Interviewer: The target is an unclassified protein from Brachyspira, or possibly one domain of it.

Target sequence: MLNFFKKKNKYVYVNNKLFFDKKAFEAIYLMPQYNPTKKTKLIIQLNNINIPILFDTRNEAKEEMNRIIKEIES

Starting minibinder: SLRSVTIALLDDFYQQRLLLRLGPGDRARVTVEVSTSEPEVLILVNVFDRNGRRLAAFRETLPVRDGRASRTVEFRGPAEDVRVNIEVETPPPS

Backbone model:
């Protein structure tokens, strides 16, 4: 029973589009866009691969970044 | 091992934060790339542990060429997730 709870805390889910093992986490940051018509990228670095996640606004990307940081730190 | 990240900053108020995981004995290499119309920029990088204690600080004025400047900083930290704050300013007029 406890192992299932630990296994559930092992992963982070992002916008229903990505999940990753916390052990694979390396870095998370925003990549602001020069052109304001372009979507904001949230970058998650996993096992030396940069995974971009696109958001319509910088605030949405920042909110998701903060949520993911909380899950990584829990 | 080596943790490397590249951070892009733009003209319109440049502050970036990242969370970076360090393992035992890891070095971090953070590259800051700035796109701006200014002729030079001041780059500040501050690294904090999970308790908010400062582990490293970098402050450097860079010339801007073809609208771009770049600088890599390198640091070590504890085996934990560290927070990196990056700011870009124009230097004050002399």

Designer: All structures here are predicted, and every binding outcome is computed from them rather than measured.

Interviewer: What happens with Leu10→Lys and Gln16→Arg in the binder?

Designer: This variant is expected to be a weaker binder, so the starting design stays. Originally, loop residue Leu10 rests against the target's Pro32, Gln33 and Tyr34, while Gln16, in strand 2, hydrogen-bonds to the backbone of target Leu30. Long, positive side chains may suit this patch poorly, but the variant cannot be placed reliably, leaving its contacts unknown.

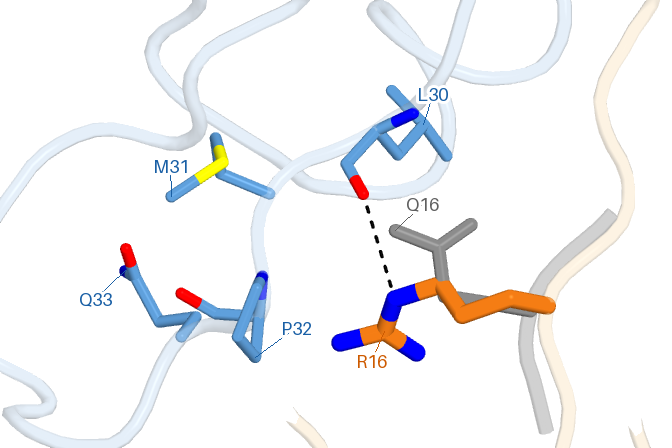
Gln16→Arg near target Leu30 and Pro32, with the old side chain gray, the new one orange and target residues blue. These views use one predicted model apiece and draw its polar contacts as dashes; the description keeps to bonds found in a majority of the models.

Interviewer: What about Gln16→Asn with Arg17→Glu, both in strand 2?

Designer: The prediction is a stronger binder, making this the best design so far. Asn16 keeps the hydrogen bond to target Leu30 with a shorter amide, which may be easier to hold in place. Glu17 reverses a charge but, like the arginine, only grazes the target around Ile28, Tyr29 and Met65. Either mutation could be responsible.

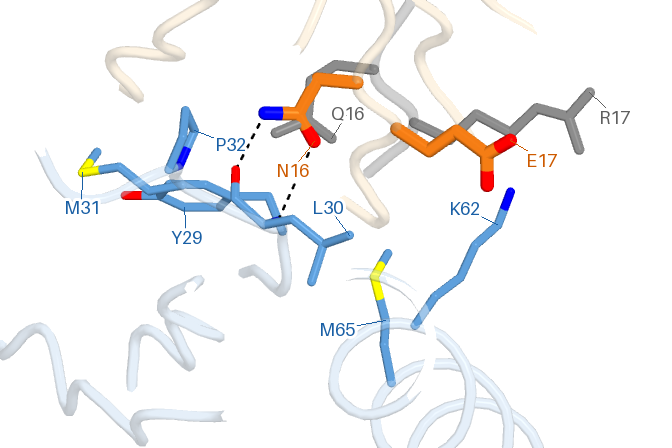
Arg17→Glu and Gln16→Asn near target Tyr29, Leu30 and Met65.

Interviewer: Building on that, how do Val5→Met and Asp12→Ala fare?

Designer: They are expected to give a much weaker binder and are dropped. Val5, in strand 1, lies against target Tyr29, and loop residue Asp12 brushes target Arg58. Methionine adds length and alanine removes a charge, but with no dependable model of the complex, the cause is unclear.

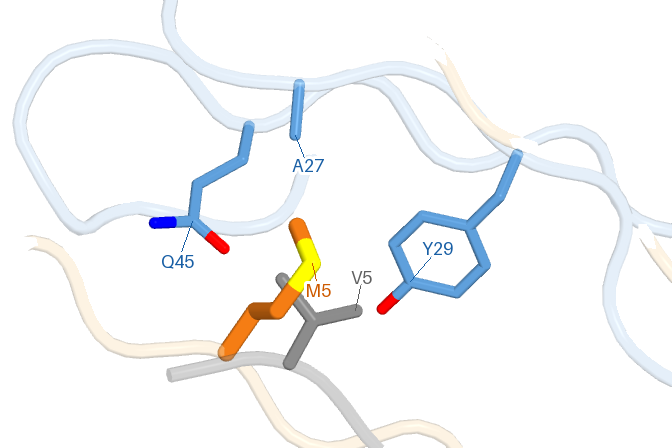
Val5→Met beside target Ala27, Tyr29 and Gln45.

Interviewer: And Arg83→Lys with Val88→Ile, in strand 7?

Designer: This is predicted to be a stronger binder, and both mutations carry forward. Arg83 forms a salt bridge with target Glu73, whereas Lys83 has no lasting partner on the target. Neither valine nor isoleucine has one at position 88. The contacts don't explain the gain, though that salt bridge appears dispensable.

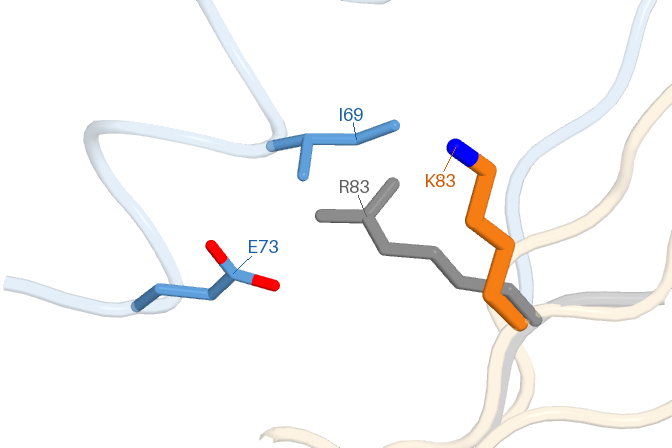
Arg83→Lys near target Ile69 and Glu73.

Interviewer: What comes of Arg3→Lys and Phe13→Ile?

Designer: A weaker binder is expected, so neither stays. Arg3, in strand 1, makes a salt bridge with target Glu26 that lysine fails to maintain despite having the same charge. In the loop, Phe13 sits against the target's Leu30, Pro32 and Arg58, and isoleucine loses Leu30. The backbone hydrogen bond to Arg58 also passes from binder Asp12 to Gln15. Shorter reach at either mutated site could be the cost.

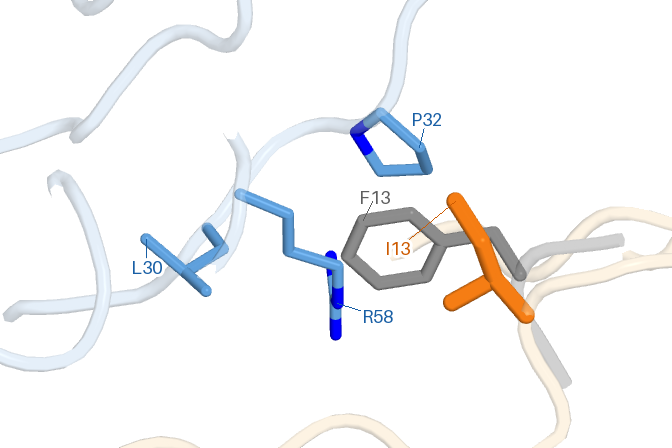
Phe13→Ile with target Leu30, Pro32 and Arg58.

Interviewer: How about Leu10→Asp and Arg21→Lys?

Designer: The variant is modelled as an equally strong binder, more or less, and is not adopted. Asp10 gives up leucine's contact with target Pro32 but hydrogen-bonds to Tyr34. Lys21, in strand 2, loses arginine's hydrogen bond to the backbone of target Lys22, while keeping its contact with Phe25 and backbone pairing with Glu26. Elsewhere, binder Phe13 gains target Met31 and binder Ala8 loses Pro32. These exchanges may roughly cancel.

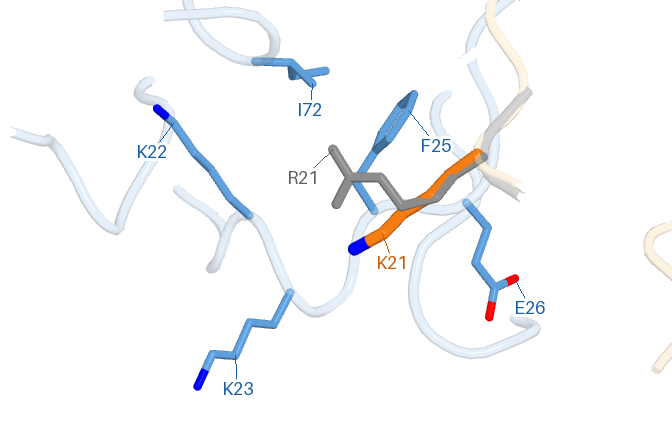
Arg21→Lys beside target Lys22, Phe25 and Glu26.

Interviewer: What do Ser4→Gln and Asn16→Glu do?

Designer: They make a much weaker binder in the prediction and are discarded. Ser4, in strand 1, only skims target Gln45, whereas Asn16 hydrogen-bonds to the backbone of target Leu30. A charged glutamate side chain cannot donate a hydrogen bond as an amide can, which may matter, though no reliable bound arrangement emerges to check.

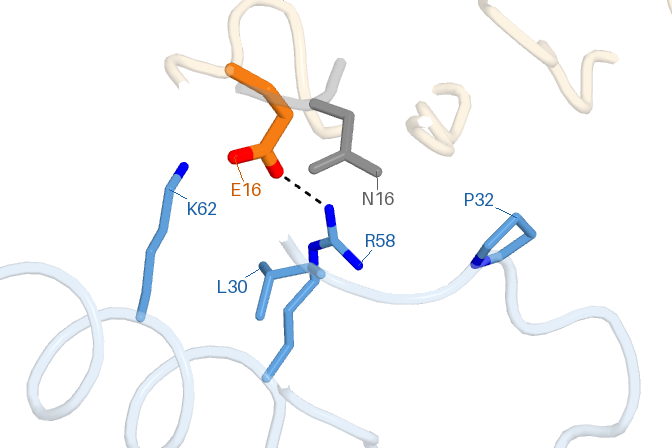
Asn16→Glu near target Leu30, Arg58 and Lys62.

Interviewer: Suppose Asn16→Glu is paired with Arg3→Tyr instead?

Designer: Again a much weaker binder is expected, with uncertain placement, and neither mutation is kept. Tyrosine cannot reproduce Arg3's salt bridge to target Glu26, and the amide facing target Leu30 is gone. The repeat casts suspicion on Glu16, although it never appears alone.

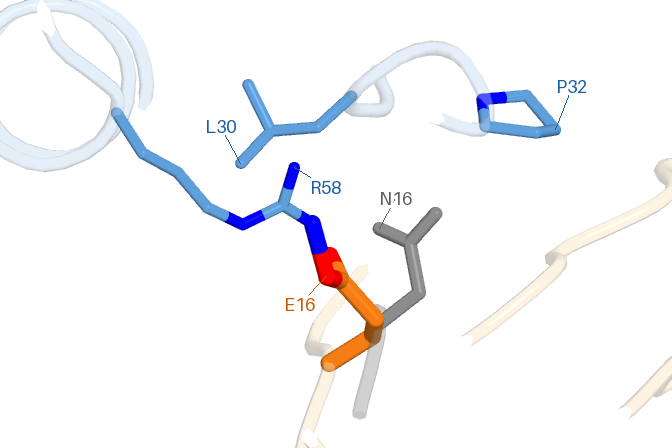
Asn16→Glu with target Leu30, Pro32 and Arg58.

Interviewer: And Arg3→Ala with Ala28→Arg?

Designer: That pair is predicted to give a much weaker binder and is set aside. Alanine removes the charge that pairs with target Glu26, while the binder's Ala28, in strand 3, has no persistent target contact to lose. The missing salt bridge is a plausible cause, but the modelled complex is too uncertain to show new contacts.

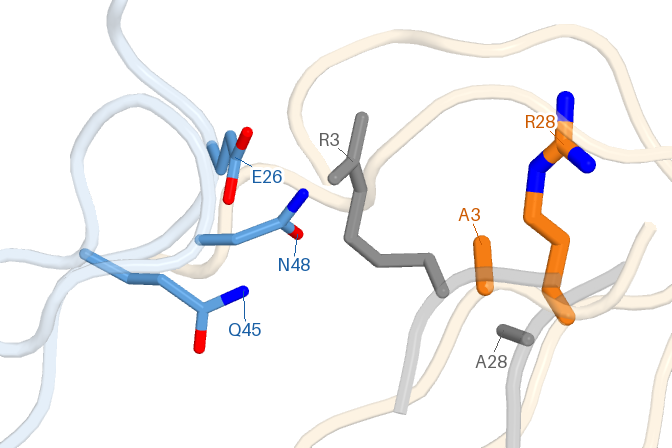
Arg3→Ala and Ala28→Arg, laid onto the earlier design's pose, with target Glu26, Gln45 and Asn48.

Interviewer: What is the result of Phe13→Ala and Leu19→Thr?

Designer: A much weaker binder is predicted, so the best design so far stands. Phe13 covers the target's Leu30, Pro32 and Arg58. Leu19, in strand 2, nestles against target Phe25, Ile28 and Ile69 and pairs its backbone with Ile28. Both mutations remove nonpolar surface, which may be why the variant finds no convincing position on the target.

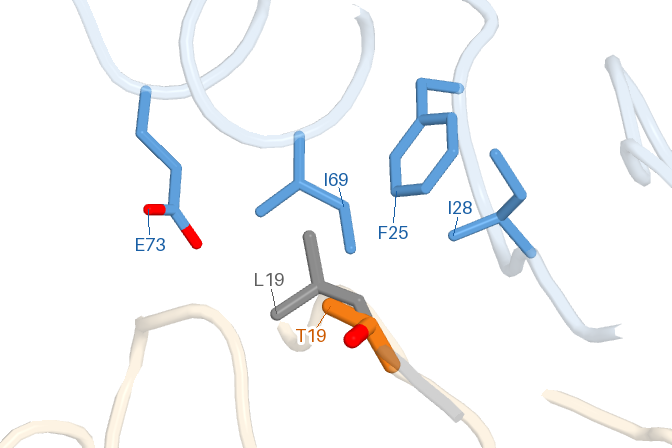
Leu19→Thr among target Phe25, Ile28 and Ile69.

Interviewer: How does Thr6→Ile with Leu19→Val compare?

Designer: It is expected to be a much weaker binder and is not carried forward. Position 6, in strand 1, just grazes target Tyr29 either way. Val19 keeps leucine's partners, target Phe25, Ile28 and Ile69, along with the backbone pairing, so the contacts don't explain the drop. Perhaps the shorter, beta-branched valine fills the hydrophobic site less well.

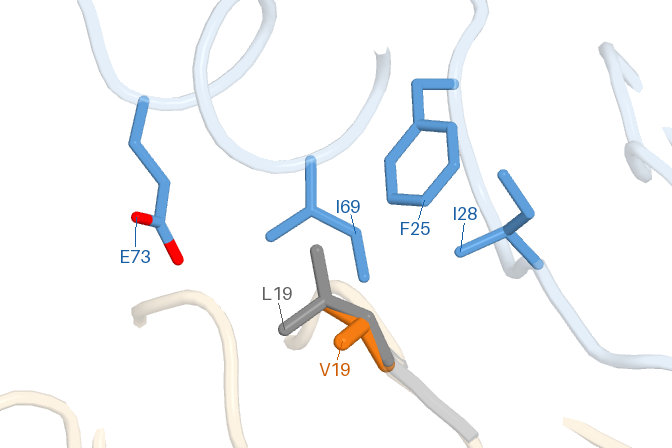
Leu19→Val among target Phe25, Ile28 and Ile69.

Interviewer: What about Ile7→Met and Phe13→Trp?

Designer: Together they give a predicted stronger binder, which becomes the best design so far. Met7, in strand 1, lies against target Tyr29 as isoleucine does. Trp13 keeps the target's Leu30, Pro32 and Arg58 and extends to Met31 and Thr40, while binder Gln15 takes over Asp12's backbone hydrogen bond to Arg58. The broader ring plausibly helps, but its effect cannot be separated from methionine's.

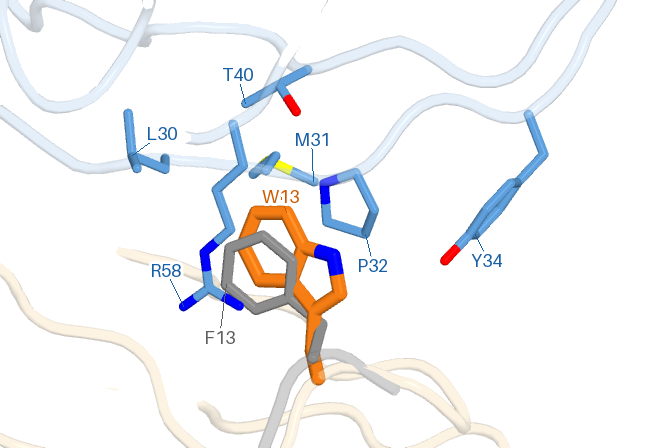
Phe13→Trp with target Leu30, Met31, Pro32, Thr40 and Arg58.

Interviewer: From there, what happens with Leu10→Phe and Asp12→Ile?

Designer: The expectation is a much weaker binder, and both are dropped. In the best design so far, Asp12 hydrogen-bonds to target Tyr34 and forms a salt bridge with Lys38, and nonpolar isoleucine does neither. Phe10 retains leucine's contacts with target Pro32 and Tyr34. However, binder Trp13 loses the target's Leu30, Met31 and Pro32 as binder Tyr14 meets Pro32, suggesting that the loop rearranges.

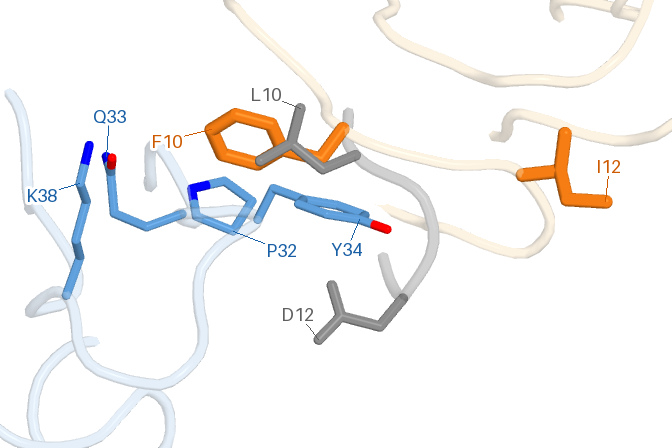
Leu10→Phe and Asp12→Ile near target Pro32, Tyr34 and Lys38.

Interviewer: And Trp13→Ala with Glu60→Ile?

Designer: This is computed to be a much weaker binder, so it is rejected. Tryptophan's broad footprint shrinks to a faint touch on target Arg58, and a new contact between binder Ser35 and target Tyr34 does not make up for it. Position 60, in strand 5, has no stable target contact before or after, making the lost ring the likelier cause.

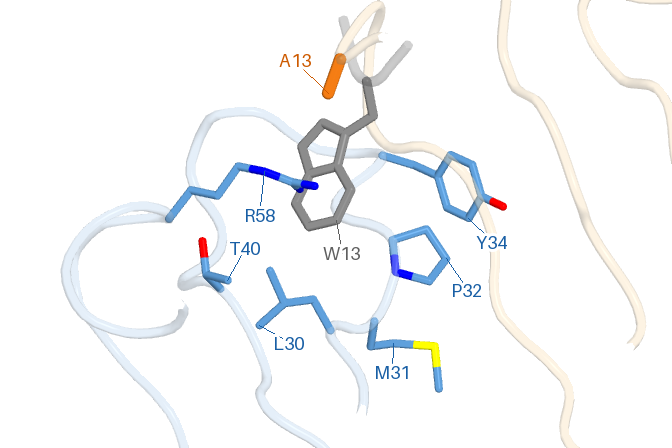
Trp13→Ala with target Leu30, Met31, Pro32, Thr40 and Arg58.

Interviewer: How do Asp12→Glu and Trp13→Phe fare?

Designer: They are predicted to make a much weaker binder, and neither is retained. Glu12 keeps the charge but loses the bonds to target Tyr34 and Lys38, merely brushing Arg58, so its extra length may spoil the geometry. Phe13 holds target Leu30, Pro32 and Arg58 but gives up Met31 and Thr40. Binder Asn16 gains some contact with Leu30.

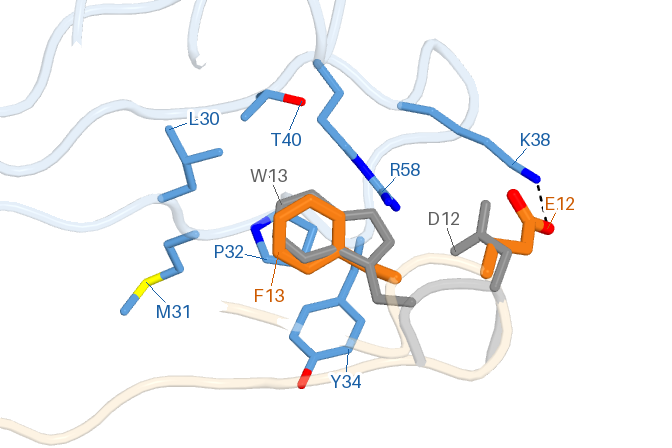
Trp13→Phe and Asp12→Glu near target Pro32, Tyr34, Lys38 and Arg58.

Interviewer: What if Trp13→Phe comes with Ala8→Glu?

Designer: A binder of similar strength is expected, leaving the best design so far unchanged. Here Phe13 keeps all of tryptophan's partners. In strand 1, Glu8 settles against target Pro32, which alanine only skims, and binder Asn16 again leans on target Leu30. Phenylalanine can apparently serve, which points to Asp12→Glu as the previous variant's problem, unless Glu8 is compensating here.

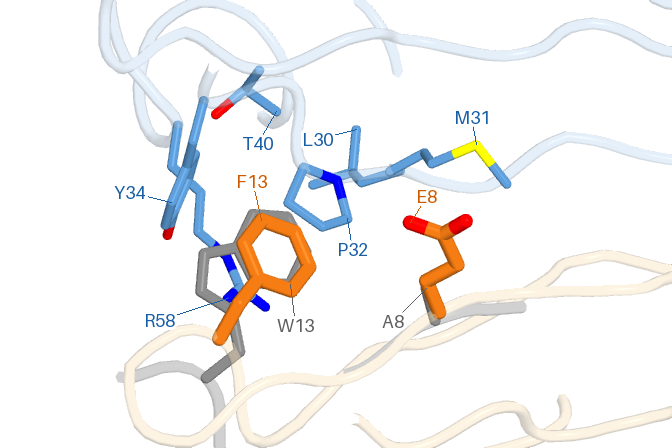
Trp13→Phe and Ala8→Glu near target Met31, Pro32 and Thr40.

Interviewer: What do Leu19→Thr and Leu44→Ile give?

Designer: A weaker binder is predicted, so they are not kept. Thr19 preserves the backbone pairing with target Ile28 and the contact with Ile69 but loses Phe25. A small polar side chain probably suits that hydrophobic site poorly. Position 44, in strand 4, makes no sustained target contact in either form, while binder Asp81 comes against target Glu73.

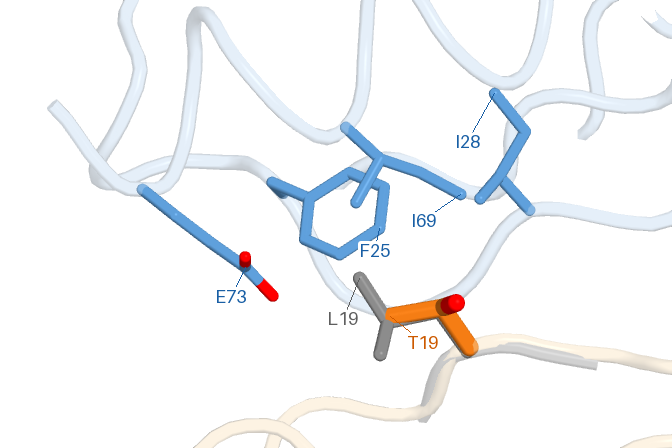
Leu19→Thr with target Phe25, Ile28, Ile69 and Glu73.

Interviewer: Which design is best overall?

Designer: The one carrying Ile7→Met, Phe13→Trp, Gln16→Asn, Arg17→Glu, Arg83→Lys and Val88→Ile. It is expected to be a much stronger binder than the start, and its interface is modelled with confidence.

Final sequence: SLRSVTMALLDDWYQNELLLRLGPGDRARVTVEVSTSEPEVLILVNVFDRNGRRLAAFRETLPVRDGRASRTVEFRGPAEDVKVNIEIETPPPS

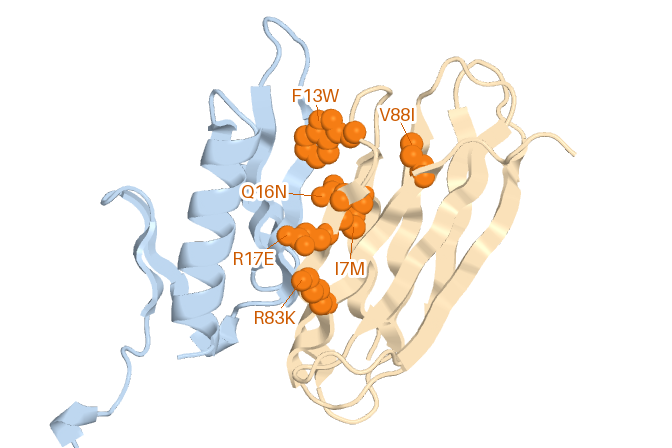
The final complex, with the target pale blue, the binder pale orange and side chains that differ from the start as orange spheres.

Interviewer: So what does this target want from a binder?

Designer: The predictions favor a strand that pairs with the target's own, through backbone hydrogen bonds from binder positions 19 and 21 to target Ile28 and Glu26. Because the mutations come in pairs, the side-chain preferences are inferences. They point to leucine at 19 against target Phe25 and Ile69, a neutral amide at 16 for the backbone of target Leu30, and arginine at 3 for target Glu26. Nonpolar binder residues at 5, 7 and 18 cover target Tyr29.

In the binder's loop, the predictions favor an aromatic ring at 13 over target Leu30, Pro32 and Arg58, and aspartate at 12 for target Tyr34 and Lys38. They argue against small or beta-branched residues at 13 and 19, a charge at 16, and replacing Arg3 or Asp12, even with a side chain of the same charge.